An exposed helical leucine was the most distinctive residue of this site on an arthropod trans-1,2-dihydrobenzene-1,2-diol dehydrogenase. The binder was an antibody Fv, numbered here sequentially along each chain. All structures and effects on binding were computed from predicted interfaces, and none was measured.

Target: MATKWGVASAGKISNDFVAAVRGMNSNEHEFVAIAARNLLSAESFASRHHIQKAYGSYEELAVDKEVEVVYIGCINSQYYSLAKLMMENGKHVLLEKPMTLSLKQTKALGEIARKHNRFLMEDSHTRITFEFRNSELSTAAKTFML

Starting design: VH: QVQLVQSGAEVKKPGSSVKVSCKASGGTDKYFLISWVRQAPGQGLEWMGWILFGDELLNYAQKFQGRVIITADESSNTAYMELNSLKSEDTAVYYCAKFGREESKNPNKRSVYFLGIWGQGTMVTVSS VL: DIVLTQTPLSLPVSLGDQASISCRSSQSVDESNGYSSLHWYLQKPGQSPKLLIYKISNRASGVPDRFSGSGSGTDFTLKISRVEAEDLGVYFCSQVGWGLTETFGAGTKLELK

This is the structural model for those sequences.
């Protein structure tokens, strides 16, 4: 029983997350897809980390039915829109810490998570990753409020 | 159209380090891959690693892990390869090369990658 | 790790001969979701390697049609229909694996008898 992860953004933060999960030597987590702003970045990341699917757009990741949870490894202005996109398409979301969103944006994401019965975490990605189970993701929604 | 120009030949002592530069010119994209390949005298080609400009994602050949450091300076479109703890068997011509790629029309297939453009090579001689 | 075995290592020819170089891979070219990624390079004397054939059979820009590549699975062949003086040098096959790792064959030296 493995959680099937997607990764959004091919940067250093996403690289460190995947490396940390792979260093656990656990079969509880499987990376099945990576998306980035362009196909070259996504394919390079996928090749480096042995991830089967690579997308040059975040929209393609959002509609991939194999993907259950998305790690969002960027912290720039796209952060809010990516989290919204993924949850609206039925994905649970793990966000890189610390959040750089405004209070208004954070509240709006919490409301989207509740509306779609989806899980949103704003904590240490390493700690959360180690405790997730597939069945818990499918039945739970959590919201971070500031 | 794209050209790769490498730094000049170097003579080094065992135990020292060398840093070879590779400047890309002629209208590169923002994101591109540079690979490093070496050739000992009279020998074949040996891959060392690659780096992606734009995101600094990289990969090293296992043989060189721990001795090679590949970096990129995006402002000058220059890649660097540093090889530490040099031994006489590190005497070689060091090439940089830019990946070309052919995108697949099938969204479930990855692009095909090949070394399309090569630098002129940098001779590094390690002798006591 | 991929191992590429080229045969022959040395190929003496006369100008105008046909030439055939073999490359055998320890790992099949993956057609399901990966790279069709066996390539050929030519290194002329005193020069850097240059791309000759990519993706088994596609000639790089400027490569004459006397060069052809073929093969599938683990067995690949480069053919030259009529060897010219400018074709002399060392031919390397190469396969790209997971991680965009590069593997090269040992090379085949095409030289005059």

That leucine, target Leu40, lay among heavy-chain Leu33, Leu52, Arg101 and Tyr113. Further along the helix, target Glu43 accepted hydrogen bonds from heavy-chain Ser111 and Tyr113, while the light chain met target Ser47, His50 and Gln52. Each mutant was built on the best design so far, the incumbent, and compared with it.

## Mutant 1

Heavy-chain arginine 110 was changed to histidine, light-chain glycine 99 to proline and light-chain leucine 100 to alanine. The takeaway was that predicted binding deteriorated sharply.

Heavy-chain Arg110 had rested on target Ala46 and hydrogen-bonded to the Ile51 backbone, and both light-chain residues had held target Ser47. The mutant could not be placed reliably. Proline restricts the main chain and lacks an amide hydrogen, so it may have disrupted the glycine's backbone hydrogen bond. The starting design stayed.

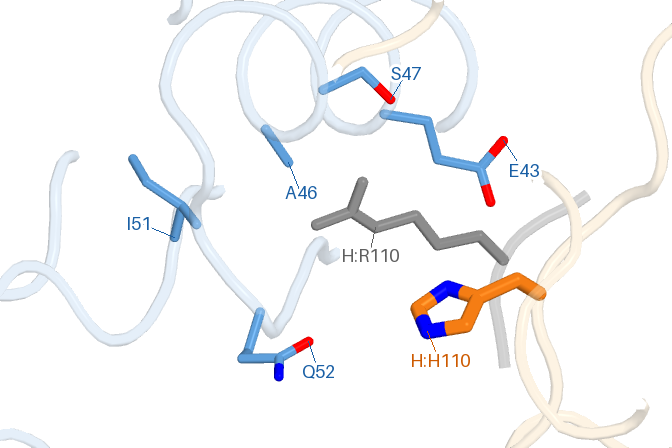
Heavy-chain arginine 110 to histidine, overlaid on the earlier pose, with the old side chain gray, the new one orange and target residues including Ala46, Ile51 and Gln52 blue. Throughout, dashed lines are the polar contacts of just the one model drawn; the description keeps to bonds found in a majority of the models.

## Mutant 2

Taken together, heavy-chain glutamate 103 to tyrosine and light-chain asparagine 33 to glutamate gave a mutant expected to bind far less tightly than the incumbent.

Heavy-chain Glu103 had lain against target Leu39, whereas light-chain Asn33 had only grazed target Gln52. No dependable complex emerged, and these modest contacts did not explain so large a loss. Both changes were dropped.

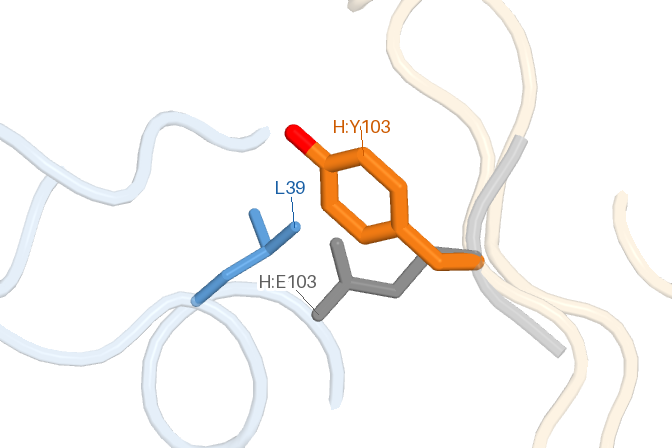
Heavy-chain glutamate 103 to tyrosine, beside target Leu39.

## Mutant 3

Consider heavy-chain phenylalanine 99 to asparagine, heavy-chain arginine 110 to histidine and light-chain tyrosine 35 to phenylalanine. Relative to the incumbent, predicted affinity was raised.

Light-chain Tyr35 had hydrogen-bonded to target Ser47. Without its hydroxyl, the ring settled across target Glu43, Ala46 and Ser47, suggesting that this face of the helix suited a nonpolar surface. Heavy-chain His110 exchanged the arginine's contacts for a hydrogen bond to the target Gln52 backbone, and heavy-chain position 99 made no lasting contact in either form. Light-chain Trp98 also gained packing with target Ser47, as did light-chain Leu100 with target Ser44. No single change could be credited, and all three were carried forward.

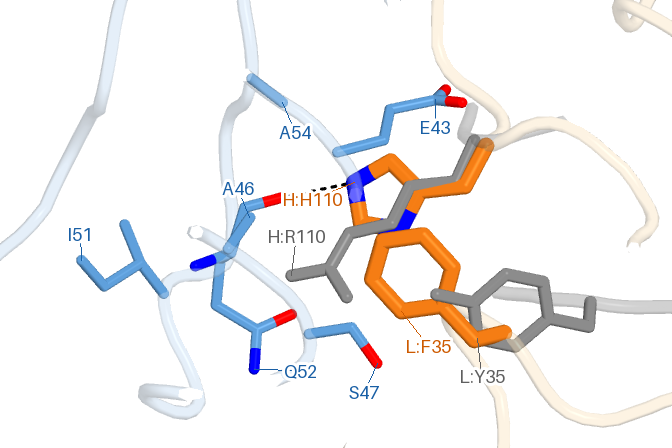
Heavy-chain arginine 110 to histidine and light-chain tyrosine 35 to phenylalanine, with target Glu43, Ala46, Ser47 and Gln52.

## Mutant 4

For heavy-chain leucine 52 to serine and tyrosine 113 to lysine, the upshot was a steep fall in computed binding.

The leucine had covered target Leu40 and Ser41, and the tyrosine had pressed on target Leu40 while hydrogen-bonding to Glu43. The new arrangement was too uncertain to read, but a small polar residue and a charged one would plausibly strip the target leucine of its hydrophobic cover. The incumbent was retained.

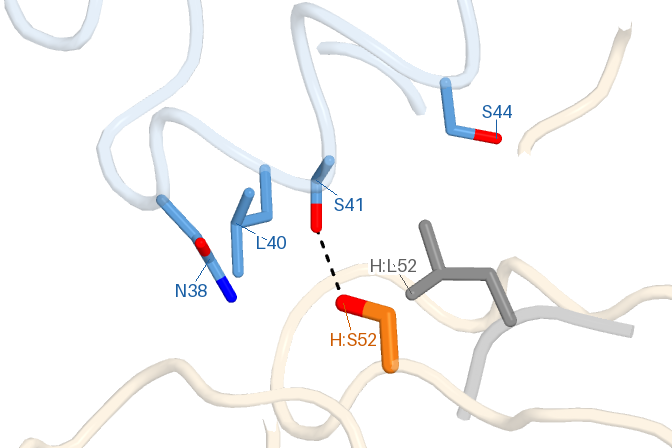
Heavy-chain leucine 52 to serine, near target Leu40, Ser41 and Ser44.

## Mutant 5

As a set, heavy-chain serine 111 to tyrosine, light-chain phenylalanine 35 to aspartate and light-chain glycine 97 to lysine were predicted to loosen binding greatly.

The serine had bonded to target Glu43 through both backbone and side chain, the phenylalanine had leaned on that same glutamate, and the glycine had brushed target Ser47. No trustworthy pose was obtained. Aspartate may have repelled the glutamate, and the two larger side chains may have crowded the helix. None was kept.

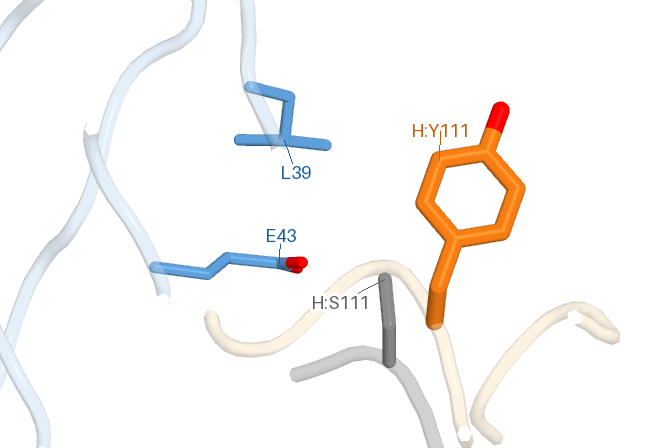
Heavy-chain serine 111 to tyrosine, with target Leu39 and Glu43.

## Mutant 6

Next came heavy-chain arginine 101 to tyrosine and light-chain valine 96 to threonine. Modelled affinity rose above that of the incumbent.

Like the arginine, heavy-chain Tyr101 lay against target Leu40, and a neutral ring may have been the better partner for a leucine. Light-chain position 96 had no consistent contact before or after, although an indirect contribution remained possible. Light-chain Trp98 now reached target Ile51, while light-chain Leu100 left target Ser44. This mutant became the incumbent.

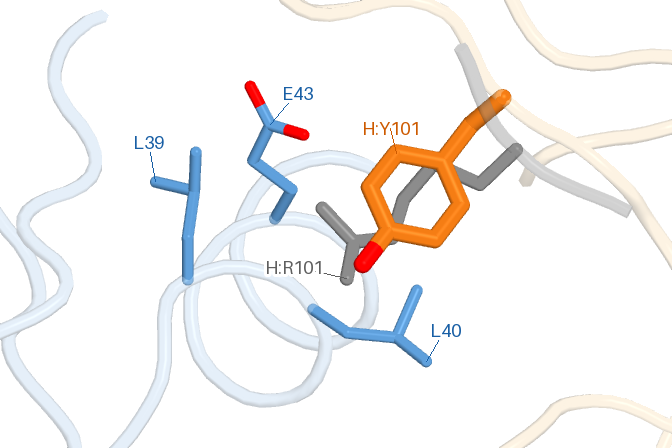
Heavy-chain arginine 101 to tyrosine, with target Leu39, Leu40 and Glu43.

## Mutant 7

Heavy-chain tyrosine 31 to phenylalanine and tyrosine 113 to leucine were combined with light-chain glycine 99 to tyrosine and leucine 100 to tyrosine. In short, predicted binding deteriorated severely.

Heavy-chain Phe31 preserved the contact with target Asn38, but heavy-chain Leu113 lost target Glu43 and scarcely reached Leu40. Both new light-chain tyrosines met target Ser44, with Tyr99 also engaging target Arg48 and keeping a backbone bond to Ser47. Heavy-chain Trp50 and Leu57 lost their hold on target Ser44, perhaps displaced by these rings. New hydrogen bonds elsewhere apparently did not compensate, and the mutant was discarded.

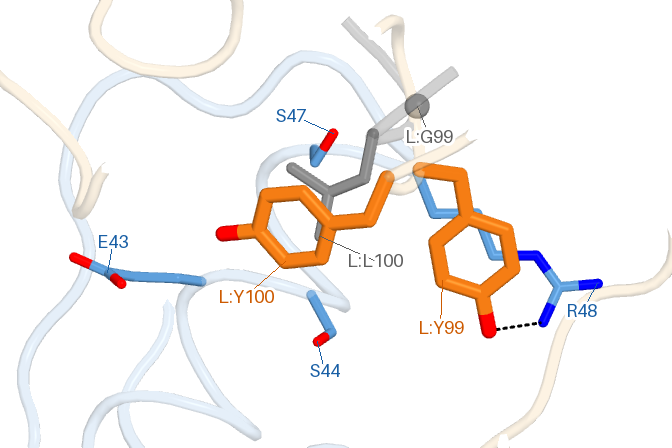
Light-chain glycine 99 to tyrosine and leucine 100 to tyrosine, with target Ser44, Ser47 and Arg48.

## Mutant 8

This mutant carried heavy-chain tyrosine 31 to histidine, leucine 33 to phenylalanine and serine 111 to arginine, plus light-chain tryptophan 98 to leucine. Taken whole, it was expected to bind less tightly than the incumbent.

The histidine added a hydrogen bond to target Asn38, the phenylalanine extended from target Leu40 to Ser44, and the arginine replaced the serine's bonds to target Glu43 with a salt bridge. However, light-chain Leu98 touched only target Ser47, where tryptophan had also spanned His50, Ile51 and Gln52. Heavy-chain Leu57 and Asn59 shed helix contacts too. These losses may have outweighed the gains, and the incumbent stood.

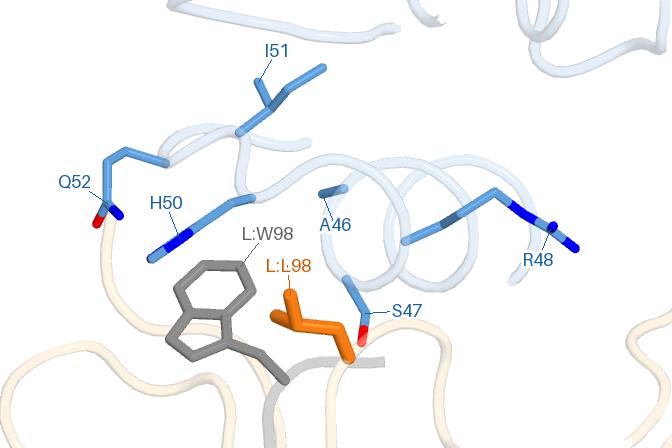
Light-chain tryptophan 98 to leucine, with target Ser47, His50, Ile51 and Gln52.

## Mutant 9

Consider heavy-chain valine 112 to threonine and glycine 116 to aspartate, with light-chain serine 36 to asparagine and glycine 97 to serine. Computed affinity was higher than the incumbent's.

Light-chain position 97 skimmed target Ser47 before and after, and the other three made no persistent contact. The only gain was renewed packing of light-chain Phe35 against target Ala46. The contacts thus explained little, although the changes may have steadied the loops. All four were adopted.

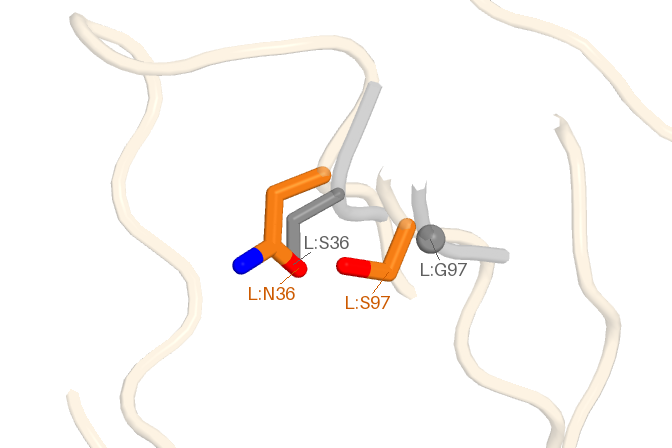
Light-chain glycine 97 to serine and serine 36 to asparagine, with no target residue near enough to draw.

## Mutant 10

Heavy-chain leucine 57 to tyrosine accompanied light-chain asparagine 33 to alanine, phenylalanine 35 to isoleucine and serine 97 to leucine. The result was weaker predicted binding.

Heavy-chain Tyr57 retained the leucine's packing with target Asn15, Ser44 and Phe45, reached Arg48 and hydrogen-bonded to Asn15 and His49. In contrast, light-chain Ile35 and Ala33 fell out of contact, and light-chain Leu97 remained marginal. Heavy-chain Tyr101 left target Leu40, and light-chain Gly99 lost its main-chain pairing with target Ser47. A richer contact at one position seemingly could not offset this wider loosening, and nothing was retained.

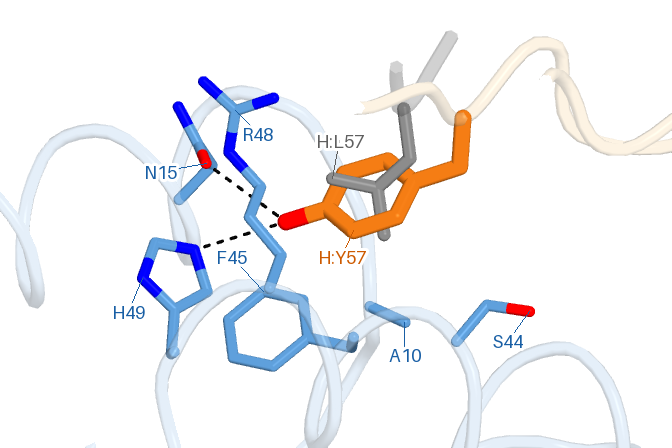
Heavy-chain leucine 57 to tyrosine, with target Asn15, Phe45, Arg48 and His49.

## Mutant 11

Together, heavy-chain glutamate 56 to aspartate, light-chain phenylalanine 35 to tyrosine and light-chain tryptophan 98 to tyrosine were predicted to make binding much less tight.

Heavy-chain position 56 made no steady contact either way. Light-chain Tyr35 kept only target Ser47, and light-chain Tyr98 kept only target His50, without the tryptophan's hydrogen bond to it. Although both positions stayed aromatic, each covered less of the target, which probably contributed. The incumbent was unchanged.

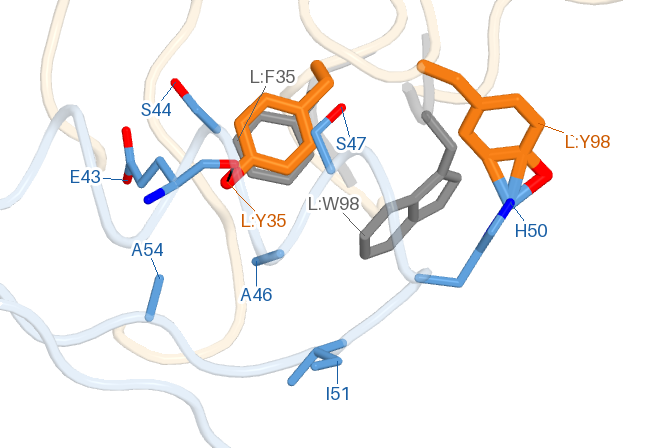
Light-chain tryptophan 98 to tyrosine and phenylalanine 35 to tyrosine, with target Glu43, Ala46, Ser47 and His50.

## Mutant 12

The changes here were heavy-chain leucine 52 to asparagine, aspartate 55 to tyrosine and histidine 110 to arginine. Relative to the incumbent, modelled affinity was greatly lowered.

The asparagine hydrogen-bonded to target Ser41 and Ser44 but gave up Leu40. The tyrosine traded the aspartate's bond to target Ser41 for packing with Ala10, Gly11 and Ser41, while the arginine maintained the bond to the target Gln52 backbone. As in mutant 4, uncovering the target leucine was a plausible cause, though not an isolated one. The mutant was set aside.

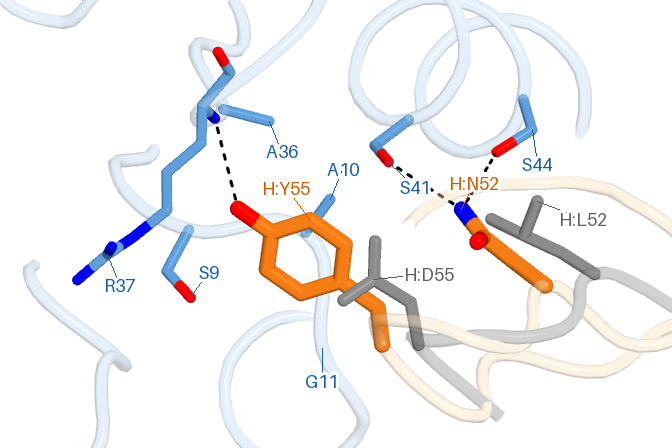
Heavy-chain aspartate 55 to tyrosine and leucine 52 to asparagine, with target Ala10, Gly11, Ser41 and Ser44.

## Mutant 13

For heavy-chain asparagine 99 to glycine and serine 104 to proline, the takeaway was a decline in predicted binding.

Neither position engaged the target steadily, and light-chain Leu100 even regained target Ser44, so the contacts offered no explanation. Glycine frees a backbone and proline constrains it, and either might have reshaped the third heavy-chain loop. Neither was carried forward.

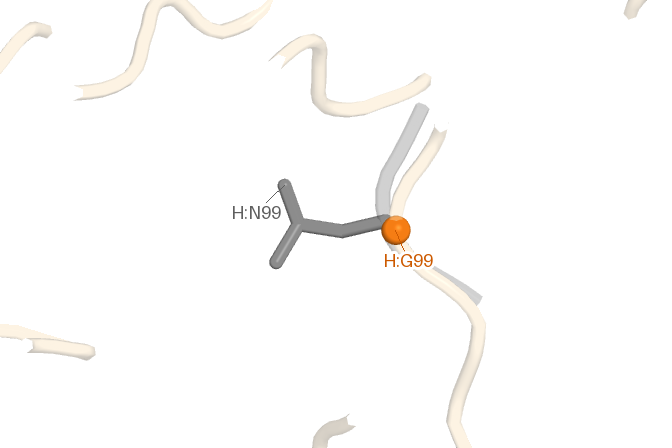
Heavy-chain asparagine 99 to glycine, with no target residue within drawing range.

## Mutant 14

With heavy-chain tyrosine 31 to threonine and light-chain tryptophan 98 to leucine, the antibody was expected to bind less tightly than the incumbent.

The tyrosine had rested on target Asn38, which the threonine merely grazed. The leucine touched target Ser47 and His50 but lost Ile51, Gln52 and the hydrogen bond to His50. Both replacements were smaller, and reduced coverage at either end of the site may have been responsible. The incumbent remained.

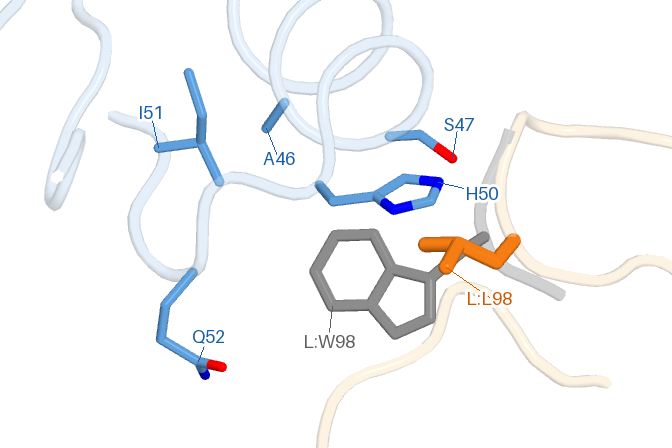
Light-chain tryptophan 98 to leucine, beside target Ser47, His50, Ile51 and Gln52.

## Mutant 15

Consider heavy-chain tyrosine 31 to phenylalanine, heavy-chain leucine 52 to valine and light-chain asparagine 33 to alanine. Predicted affinity fell below that of the incumbent.

The phenylalanine kept target Asn38 and added Arg37, while the alanine lost a faint contact with target Gln52. The valine hardly reached target Leu40 and Ser41, suggesting that heavy-chain position 52 needed length as well as hydrophobicity. These changes were dropped.

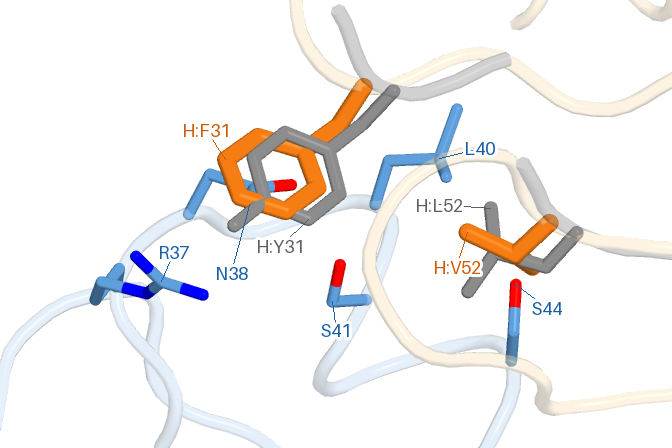
Heavy-chain tyrosine 31 to phenylalanine and leucine 52 to valine, with target Arg37, Asn38, Leu40 and Ser41.

## What the predictions favored

The best design was mutant 9, which included the changes of mutants 3 and 6. It was predicted to bind far better than the start, with moderate confidence in its modelled interface.

Final design: VH: QVQLVQSGAEVKKPGSSVKVSCKASGGTDKYFLISWVRQAPGQGLEWMGWILFGDELLNYAQKFQGRVIITADESSNTAYMELNSLKSEDTAVYYCAKNGYEESKNPNKHSTYFLDIWGQGTMVTVSS VL: DIVLTQTPLSLPVSLGDQASISCRSSQSVDESNGFNSLHWYLQKPGQSPKLLIYKISNRASGVPDRFSGSGSGTDFTLKISRVEAEDLGVYFCSQTSWGLTETFGAGTKLELK

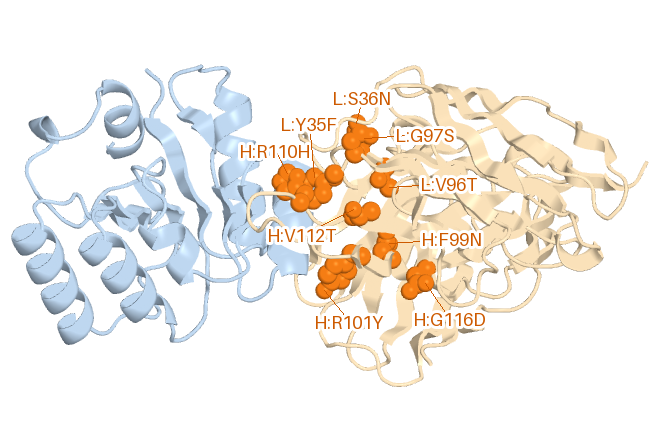
The whole final complex, with the target pale blue, the binder pale orange and side chains that differ from the start as orange spheres.

Because changes always came in groups, the preferences at single positions remained inferences. Around target Leu40, the predictions favored hydrophobic cover from heavy-chain Leu33, Leu52, Tyr101 and Tyr113, flanked by heavy-chain Tyr31 on target Asn38. Target Glu43 was best served by neutral hydrogen-bond donors, heavy-chain Ser111 and Tyr113. Further along, the favored light chain laid Phe35 on the helix, bonded to target Ser47 through the backbones of Gly99 and Leu100, and spread Trp98 over target His50 to Gln52, beside the backbone bond made by heavy-chain His110.

The predictions disfavored designs with a shorter or polar residue at heavy-chain 52, no ring at heavy-chain 113, or bulk at heavy-chain 111 or light-chain 97 and 99. Every tested replacement of light-chain Phe35 or Trp98 also accompanied weaker predicted binding, and new contacts elsewhere did not make up for uncovering these central patches.